# Fitting a minibinder to a Bacillales zinc-finger protein

A lysine stands out on one helix of the target, a zinc-finger-containing protein from Bacillales. In the starting model, a 65-residue minibinder surrounds it with aromatic and acidic side chains and lays its fourth helix across the neighbouring hydrophobic surface. All structures and binding outcomes here are computed predictions, not measurements.

Target: MRKERQIHCQGESFWEGYDLNCPYCHRPTQFLTSLEYYGRDFGANVYACIPCGASVGTHRRSKRPLGTMANAELRGLRKQAHNLFDPLWKNKLMGRTAAYTILRKMMGLSKEQAHIGMFNKGQCLVLIEILSRYWNSPNTTNHAKGDTNNV

Starting binder: KKKKKLKAALEEFKKELAGKDSPKVQKFLENFEEYLEKFYYFFEDDDDYVTLAELRFVAHIKFGL

The predicted pose of the binder on its target:
């Protein structure tokens, strides 16, 4: 017997009508607040498959997932990939749109697939290897330090 | 067209490689028009202006330059 839970919040409706199944076991996921899942309230929600340890967060005050569900290993790889990729546009090396276009074309991906939150393990490992090599080269290391300028 | 702007940016990047005797740099210089097409693939969708930083990144990750 399955139970559906509807959560109605003032201003916006949170409800379990979004059919997000676990990619590992194919069972329906639970929709949880960040407080329930992480023990702290970040204003975001989580789709979780507890038996598989899989999850994906949502945008703030939204039921739309940020990407595909991932187990702990894949989430760690995606986080590492983000930490290497995001400085390309956050540190003004290039525009955000340009960075994502280069990512898409480098990885041979469609626009829908060209988000790190959609990457599988193999894609994360390839991106991490490429970007780690880039950031560890002598000129990129000095570039990051040179941008501080010590004003 | 857009290739003219990219070609001009690649000529500036080419100056940065001047004096390097690497086989990859030599291959780039000998096949410049072919590499122009390869770089254009990365930039054809969005930019009227390609920055040197964007060129350096693509050159490094894709072509080992």
């Amino acid at each position: 017997m399955r139970k559906e839970r509807q959560i109605h919040c003032q201003g916006e409706s949170f409800w379990e009508g979004y059919d997000l199944n676990c990619p590992y076991c194919h069972r329906p996921t639970q929709f949880l607040t960040s407080l329930e899942y992480y023990g702290r309230d970040f204003g975001a929600n989580v789709y979780a498959c507890i038996p598989c340890g899989a999850s994906v967060g949502t945008h703030r005050r939204s039921k739309r997932p940020l990407g595909t569900m991932a187990n702990a290993e894949l989430r760690g790889l995606r986080k590492q990939a983000h930490n290497l990729f995001d400085p390309l546009w956050k540190n003004k090396l290039m525009g955000r749109t340009a960075a994502y276009t280069i990512l898409r074309k480098m990885m041979g991906l469609s626009k829908e697939q060209a988000h790190i939150g959609m990457f599988n393990k193999g894609q994360c490992l390839v991106l991490i290897e490429i970007l780690s090599r880039y950031w560890n080269s002598p000129n990129t290391t000095n570039h990051a330090k040179g941008d501080t300028n010590n004003v | 067209k857009k290739k003219k702007k990219l070609k001009a940016a690649l000529e500036e990047f080419k100056k940065e490689l001047a004096g390097k005797d690497s086989p990859k740099v030599q291959k780039f210089l000998e096949n410049f028009e072919e590499y122009l097409e390869k770089f254009y693939y990365f930039f054809e969708d969005d930019d009227d202006y390609v920055t040197l930083a964007e060129l350096r990144f693509v050159a490094h990750i894709k072509f080992g330059l």

That lysine is K105. Below, residues numbered up to 65 belong to the binder, and all higher numbers to the target. Each candidate is built on, and compared with, the best design so far.

## The loop beside K105

Binder F42 lies against I102, K105 and M106, E44 forms a salt bridge with K105, D45 pairs with R104 and K105, and D46 hydrogen-bonds to T101. What does F42->Y + E44->R + D45->F + D46->L do?

The candidate ranks far lower, and the binder cannot be placed reliably. A likely cause is stripping acids from beside R104 and K105 while adding a positive charge, though no mutation is isolated.

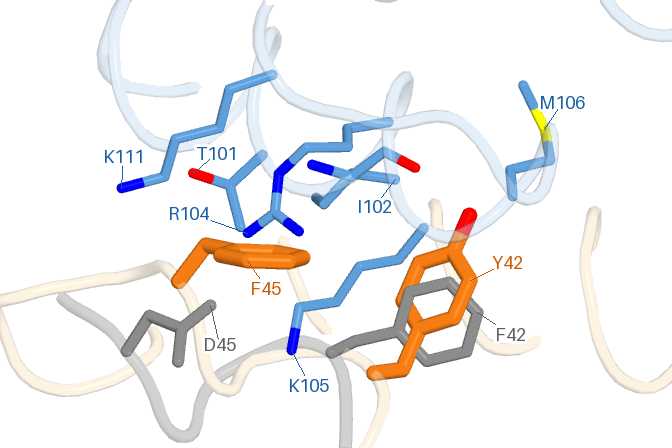
F42->Y + D45->F overlaid on the earlier pose near I102, R104, K105 and M106, with old side chains gray, new ones orange and target residues blue. Dashes in these pictures mark polar contacts in a single prediction; the text follows the consensus of the predictions, so the two can differ.

## Helix 4 and its neighbours

Binder K20 has no lasting target contact, while H60 rests on Y134. How does K20->R + H60->S fare?

The modelled interface improves, and both mutations are carried forward. The binder shifts, S60 still meets Y134, and R20 grazes N139. The smaller serine may let helix 4 settle differently, but either mutation could be responsible.

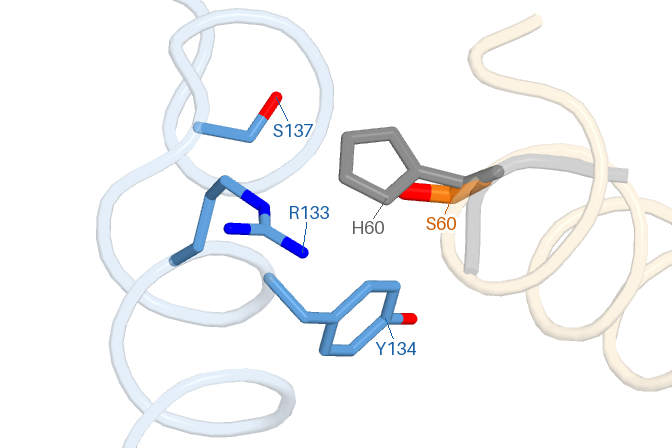
H60->S beside target R133, Y134 and S137.

F42 touches I102, K105 and M106, K62 has no steady partner, and L65 brushes N139. What follows from F42->Y + K62->M + L65->I?

This combination is expected to enhance affinity and becomes the best design so far. Y42 keeps the same partners, and M62 has none. The I65 backbone and R20 hydrogen-bond to N139, and F57 reaches M106, although I61 leaves Y134. The bonds to N139 plausibly help by anchoring the interface's edge.

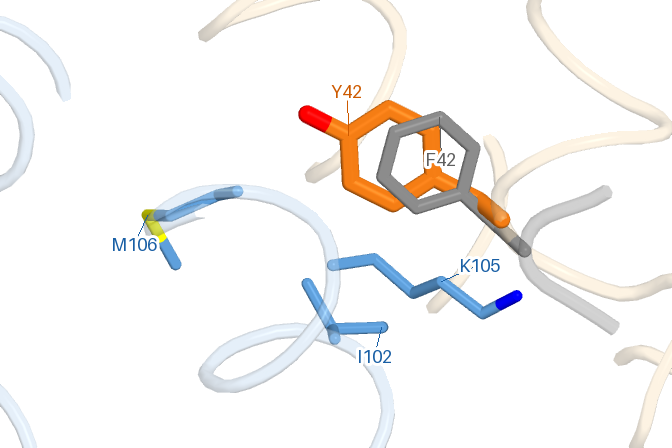
F42->Y beside target I102, K105 and M106.

F57 sits in a pocket formed by L88, M94, I102, M106, L131 and Y134, and V58 touches I102. What about F57->I + V58->I?

The modelled interface deteriorates sharply. I58 stays on I102, but the binder moves and I57 meets L93, M94, Y134 and H143. Y41 loses K105, and R20 its bond to N139. Isoleucine probably cannot fill the space that the broad ring occupies.

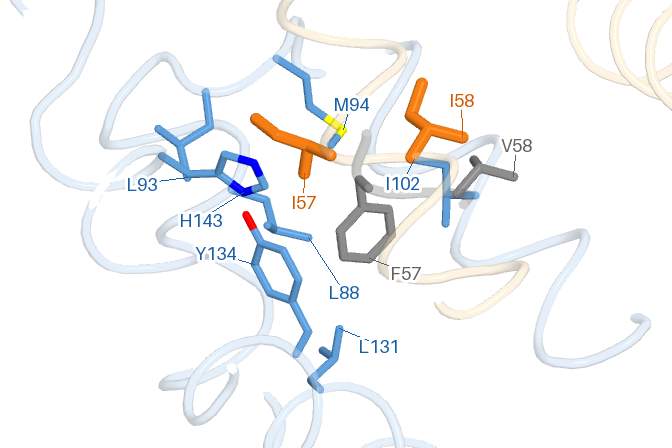
F57->I + V58->I among target L88, M94, I102, L131 and Y134.

D45 pairs with R104 and K105, D46 now lacks a steady contact, S60 touches Y134, and I61 meets M106 and I130. Where does D45->E + D46->L + S60->I + I61->T rank?

It ranks higher, and all four mutations are kept. E45 retains the salt bridges and also lies along K105, while L46 covers T97, A98 and T101. I60 spans Y134, S137, N139 and T140. T61 keeps the old partners and adds a backbone hydrogen bond to R133. Elsewhere, M62 reaches M106 and Y42 leaves I102. Broader packing with the charge pairing intact probably explains the gain.

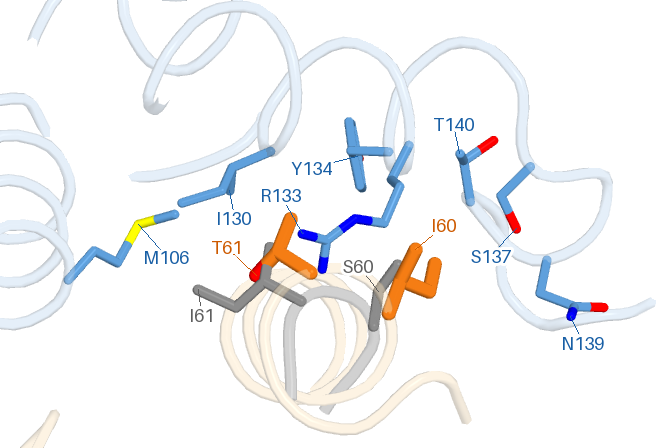
S60->I + I61->T near target M106, I130, R133, Y134 and N139.

## The rim around M106

Y42 lies against K105 and M106, and E54 against M94. What is the effect of Y42->L + E54->V?

The pair is expected to reduce affinity greatly, and no dependable bound arrangement emerges. Leucine may replace the flat ring poorly, and β-branched valine may weaken helix 4, but these effects cannot be separated.

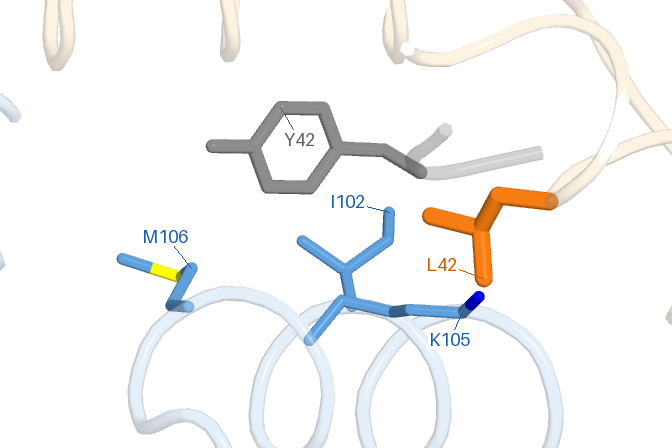
Y42->L overlaid on the earlier pose beside target I102, K105 and M106.

With Y42 again on K105 and M106, and R56 touching T141 and H143, how does Y42->H + R56->F compare?

It ranks far lower. H42 keeps the tyrosine's partners, F56 meets N139 and H143, E54 gains I102, and L46 loses T97. These modest changes do not explain so large a drop.

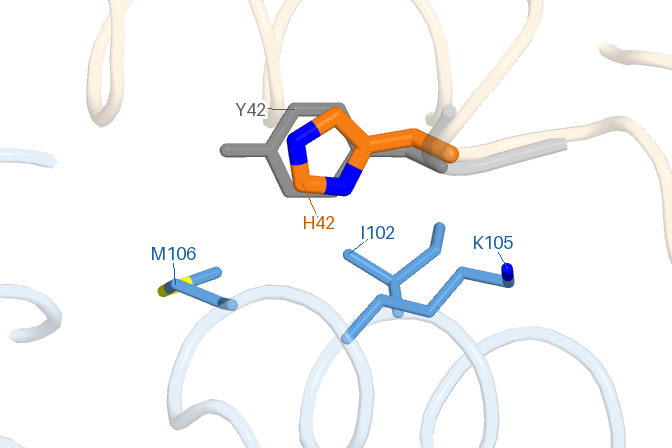
Y42->H next to target I102, K105 and M106.

R20 grazes N139, E45 pairs with R104 and K105, and T61 contacts M106, I130 and R133. What happens with R20->L + E45->Q + T61->R?

The modelled interface deteriorates severely, leaving the binder's position uncertain. Neutral glutamine cannot form salt bridges, and a long, positive arginine may be crowded at 61 or repelled by R133.

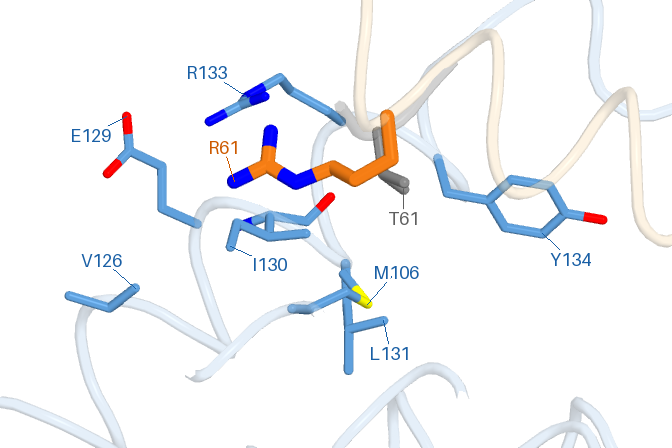
T61->R overlaid on the earlier pose near target M106, E129, I130 and R133.

## The pocket and the target's tail

E45 faces R104 and K105, while F57 fills the pocket lined by L88, I102 and L131. What comes of E45->R + F57->Y?

A large reduction in affinity is expected. R45 puts a positive charge near K105. Y57 keeps the pocket contacts, but L46 loses T97 and I60 loses N139 and T140. Repulsion is the simplest explanation, though burying a hydroxyl may also carry a cost.

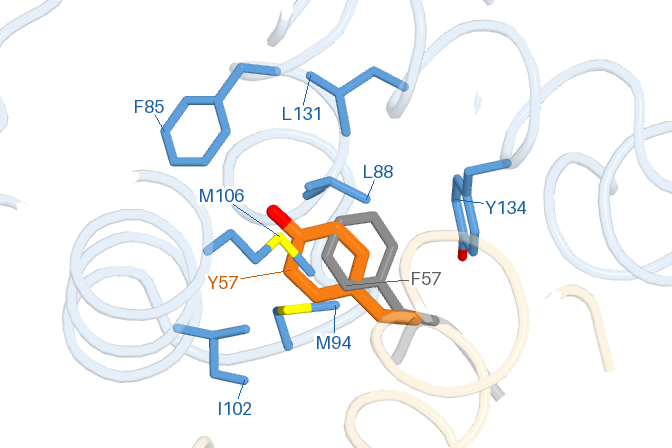
F57->Y among target F85, L88, M94, I102, L131 and Y134.

R20 and A53 lightly touch N139 and L93, respectively. Y42 rests on K105 and M106, and I60 on Y134, S137, N139 and T140. How does R20->K + Y42->F + A53->N + I60->F do?

The ranking is essentially unchanged, so the mutations are not kept. N53 hydrogen-bonds to the L93 backbone, and F60 meets R133, Y134 and S137. However, K20 has no steady partner, F42 touches only K105, and the backbone bonds of T61 and I65 disappear. Gains and losses may cancel.

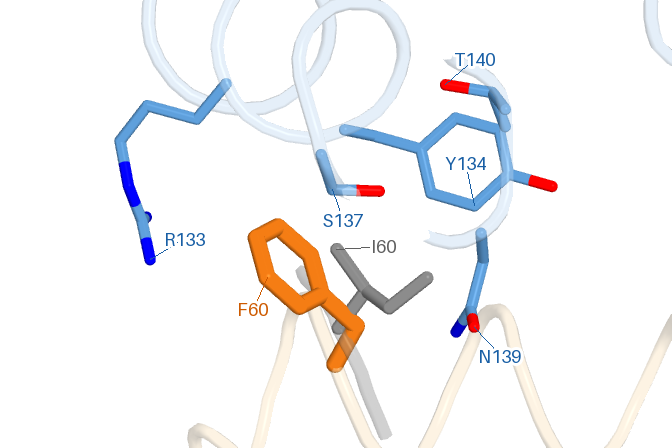
I60->F near target R133, Y134, S137, N139 and T140.

F13 has no regular target contact, R20 brushes N139, and the I65 backbone bonds to N139. What does F13->I + R20->H + I65->R bring?

This candidate ranks far lower, with no trustworthy placement. F13 may support the binder's own fold, or arginine may unsettle its C-terminus, but there are no contacts to test either idea.

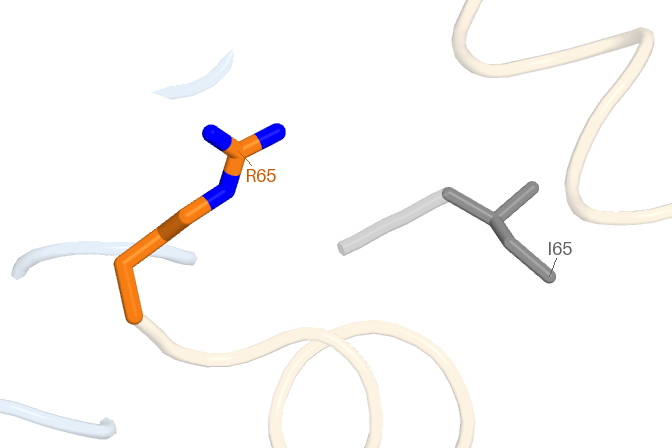
I65->R overlaid on the earlier pose, with no target residue near enough to draw.

## Along the helix from T97 to M106

R20 skims N139, Y42 meets K105 and M106, E54 touches M94, and R56 reaches T141 and H143. What results from R20->V + Y42->M + E54->D + R56->S?

The modelled interface deteriorates greatly. V20 still skims N139, and M42 meets I102 and K105, but neither M42 nor M62 holds M106. D54 only grazes M94 and A98, as S56 does T140. The shorter side chains probably leave the packing too sparse.

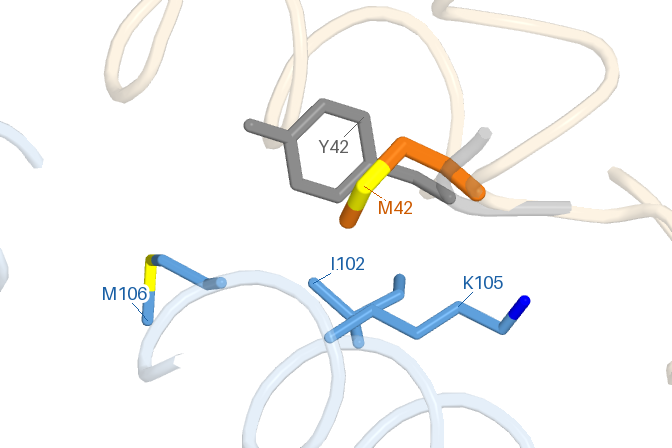
Y42->M beside target I102, K105 and M106.

E45 bridges R104 and K105, L46 covers T97, A98 and T101, and E54 rests on M94. Where does E45->D + L46->Q + E54->D land?

It ranks much lower, despite unchanged charges. D45 keeps the salt bridges but no longer lies along K105, Q46 touches only A98, and D54 scarcely reaches L93 and M94. This suggests that reach and nonpolar surface matter alongside charge.

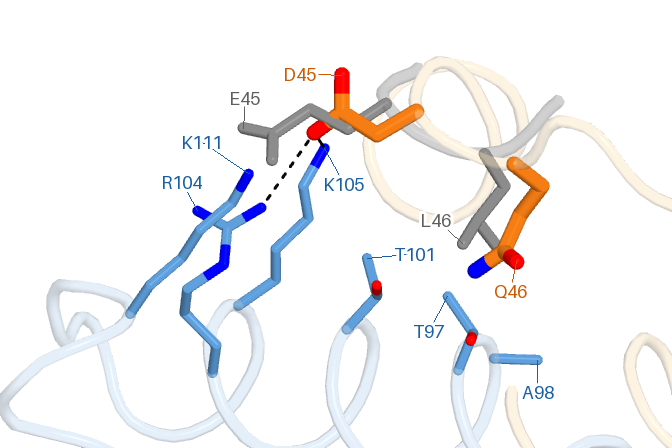
E45->D + L46->Q near target T97, A98, T101, R104 and K105.

Given Y42 on K105 and M106, and E45 paired with R104 and K105, what should Y42->F + E45->I do?

It is expected to reduce affinity substantially. F42 keeps the tyrosine's partners, while I45 touches K105 without any salt bridge. The missing charge is the likelier cause, especially as F42 appears in the earlier candidate that ranks level.

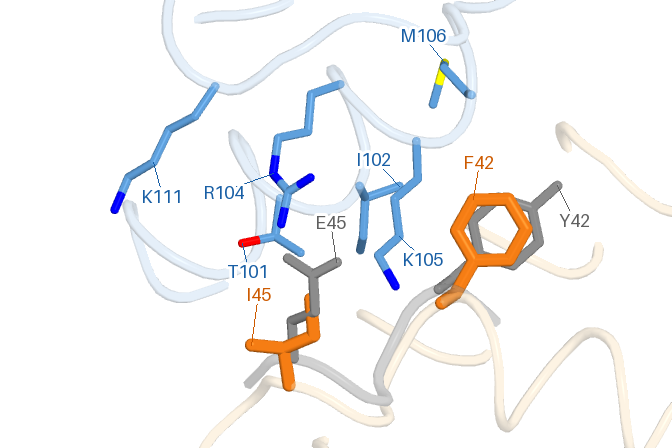
Y42->F + E45->I near target I102, R104, K105 and M106.

From those same contacts, with A53 just brushing L93, how does Y42->M + E45->Q + A53->Q turn out?

The candidate ranks far lower. M42 meets I102 and K105, Q45 hydrogen-bonds to R104, and Q53 lies against L93 and bonds to Y134. These additions apparently cannot make up for losing the acid and the ring together.

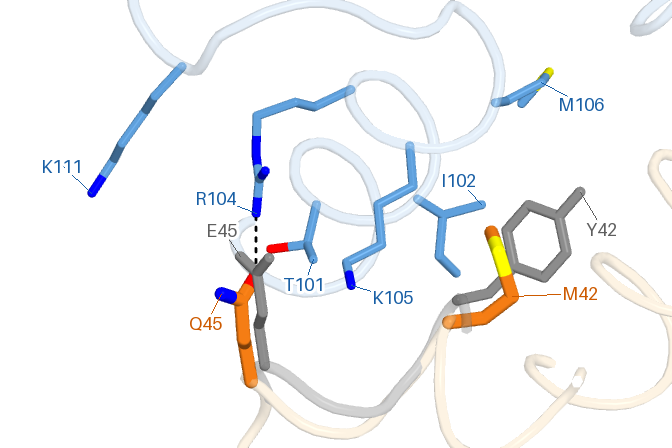
Y42->M + E45->Q near target I102, R104, K105 and M106.

E16 touches H143, R20 grazes N139, F57 occupies the pocket, and V58 meets I102. What is the result of E16->R + R20->Y + F57->I + V58->A?

The modelled interface deteriorates. R16 keeps H143 and Y20 finds P138 and T140, but I57 lacks the ring's contacts with M94 and L131, and A58 has no steady partner. The binder shifts, pulling Y41 off K105 and bringing K24 near the like-charged R133. Underfilling the pocket probably contributes, perhaps partly offset by new hydrogen bonds from Y42 to K105 and T51 to L93.

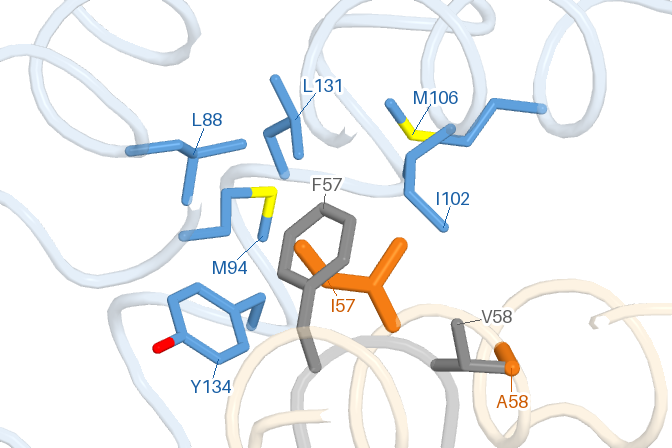
F57->I + V58->A among target L88, M94, I102, M106, L131 and Y134.

## The whole interface

The best design overall is the fifth candidate, which ranks far higher than the start and has a confidently predicted interface. It carries K20->R + F42->Y + D45->E + D46->L + H60->I + I61->T + K62->M + L65->I.

Final binder: KKKKKLKAALEEFKKELAGRDSPKVQKFLENFEEYLEKFYYYFEELDDYVTLAELRFVAITMFGI

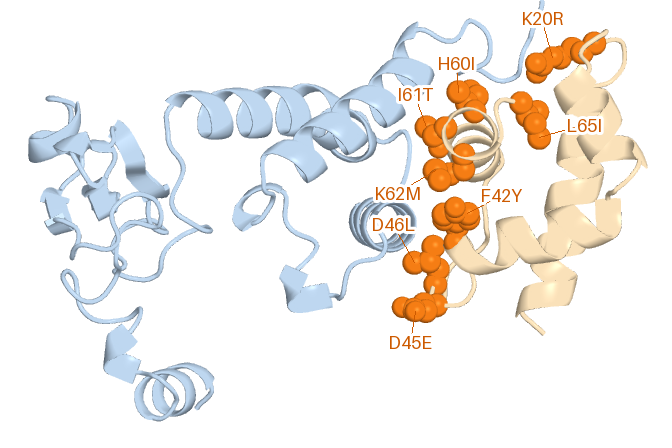
The final complex, with the target pale blue, the binder pale orange and side chains that differ from the start as orange spheres.

Because every candidate combines mutations, single-position preferences are inferences. The predictions favor phenylalanine at binder position 57 to fill the hydrophobic pocket, with V58 against I102. They favor acids at 44 and 45 facing K105, with glutamate at 45 also reaching R104, and tyrosine or phenylalanine at 42. Around this core, they favor nonpolar L46 over T97, A98 and T101, I60 along Y134 and the tail, and backbone hydrogen bonds from 41, 61 and 65. They disfavor combinations that neutralize or reverse the charge at 45, replace the six-membered ring at 42 or 57, or shorten the side chain at 54.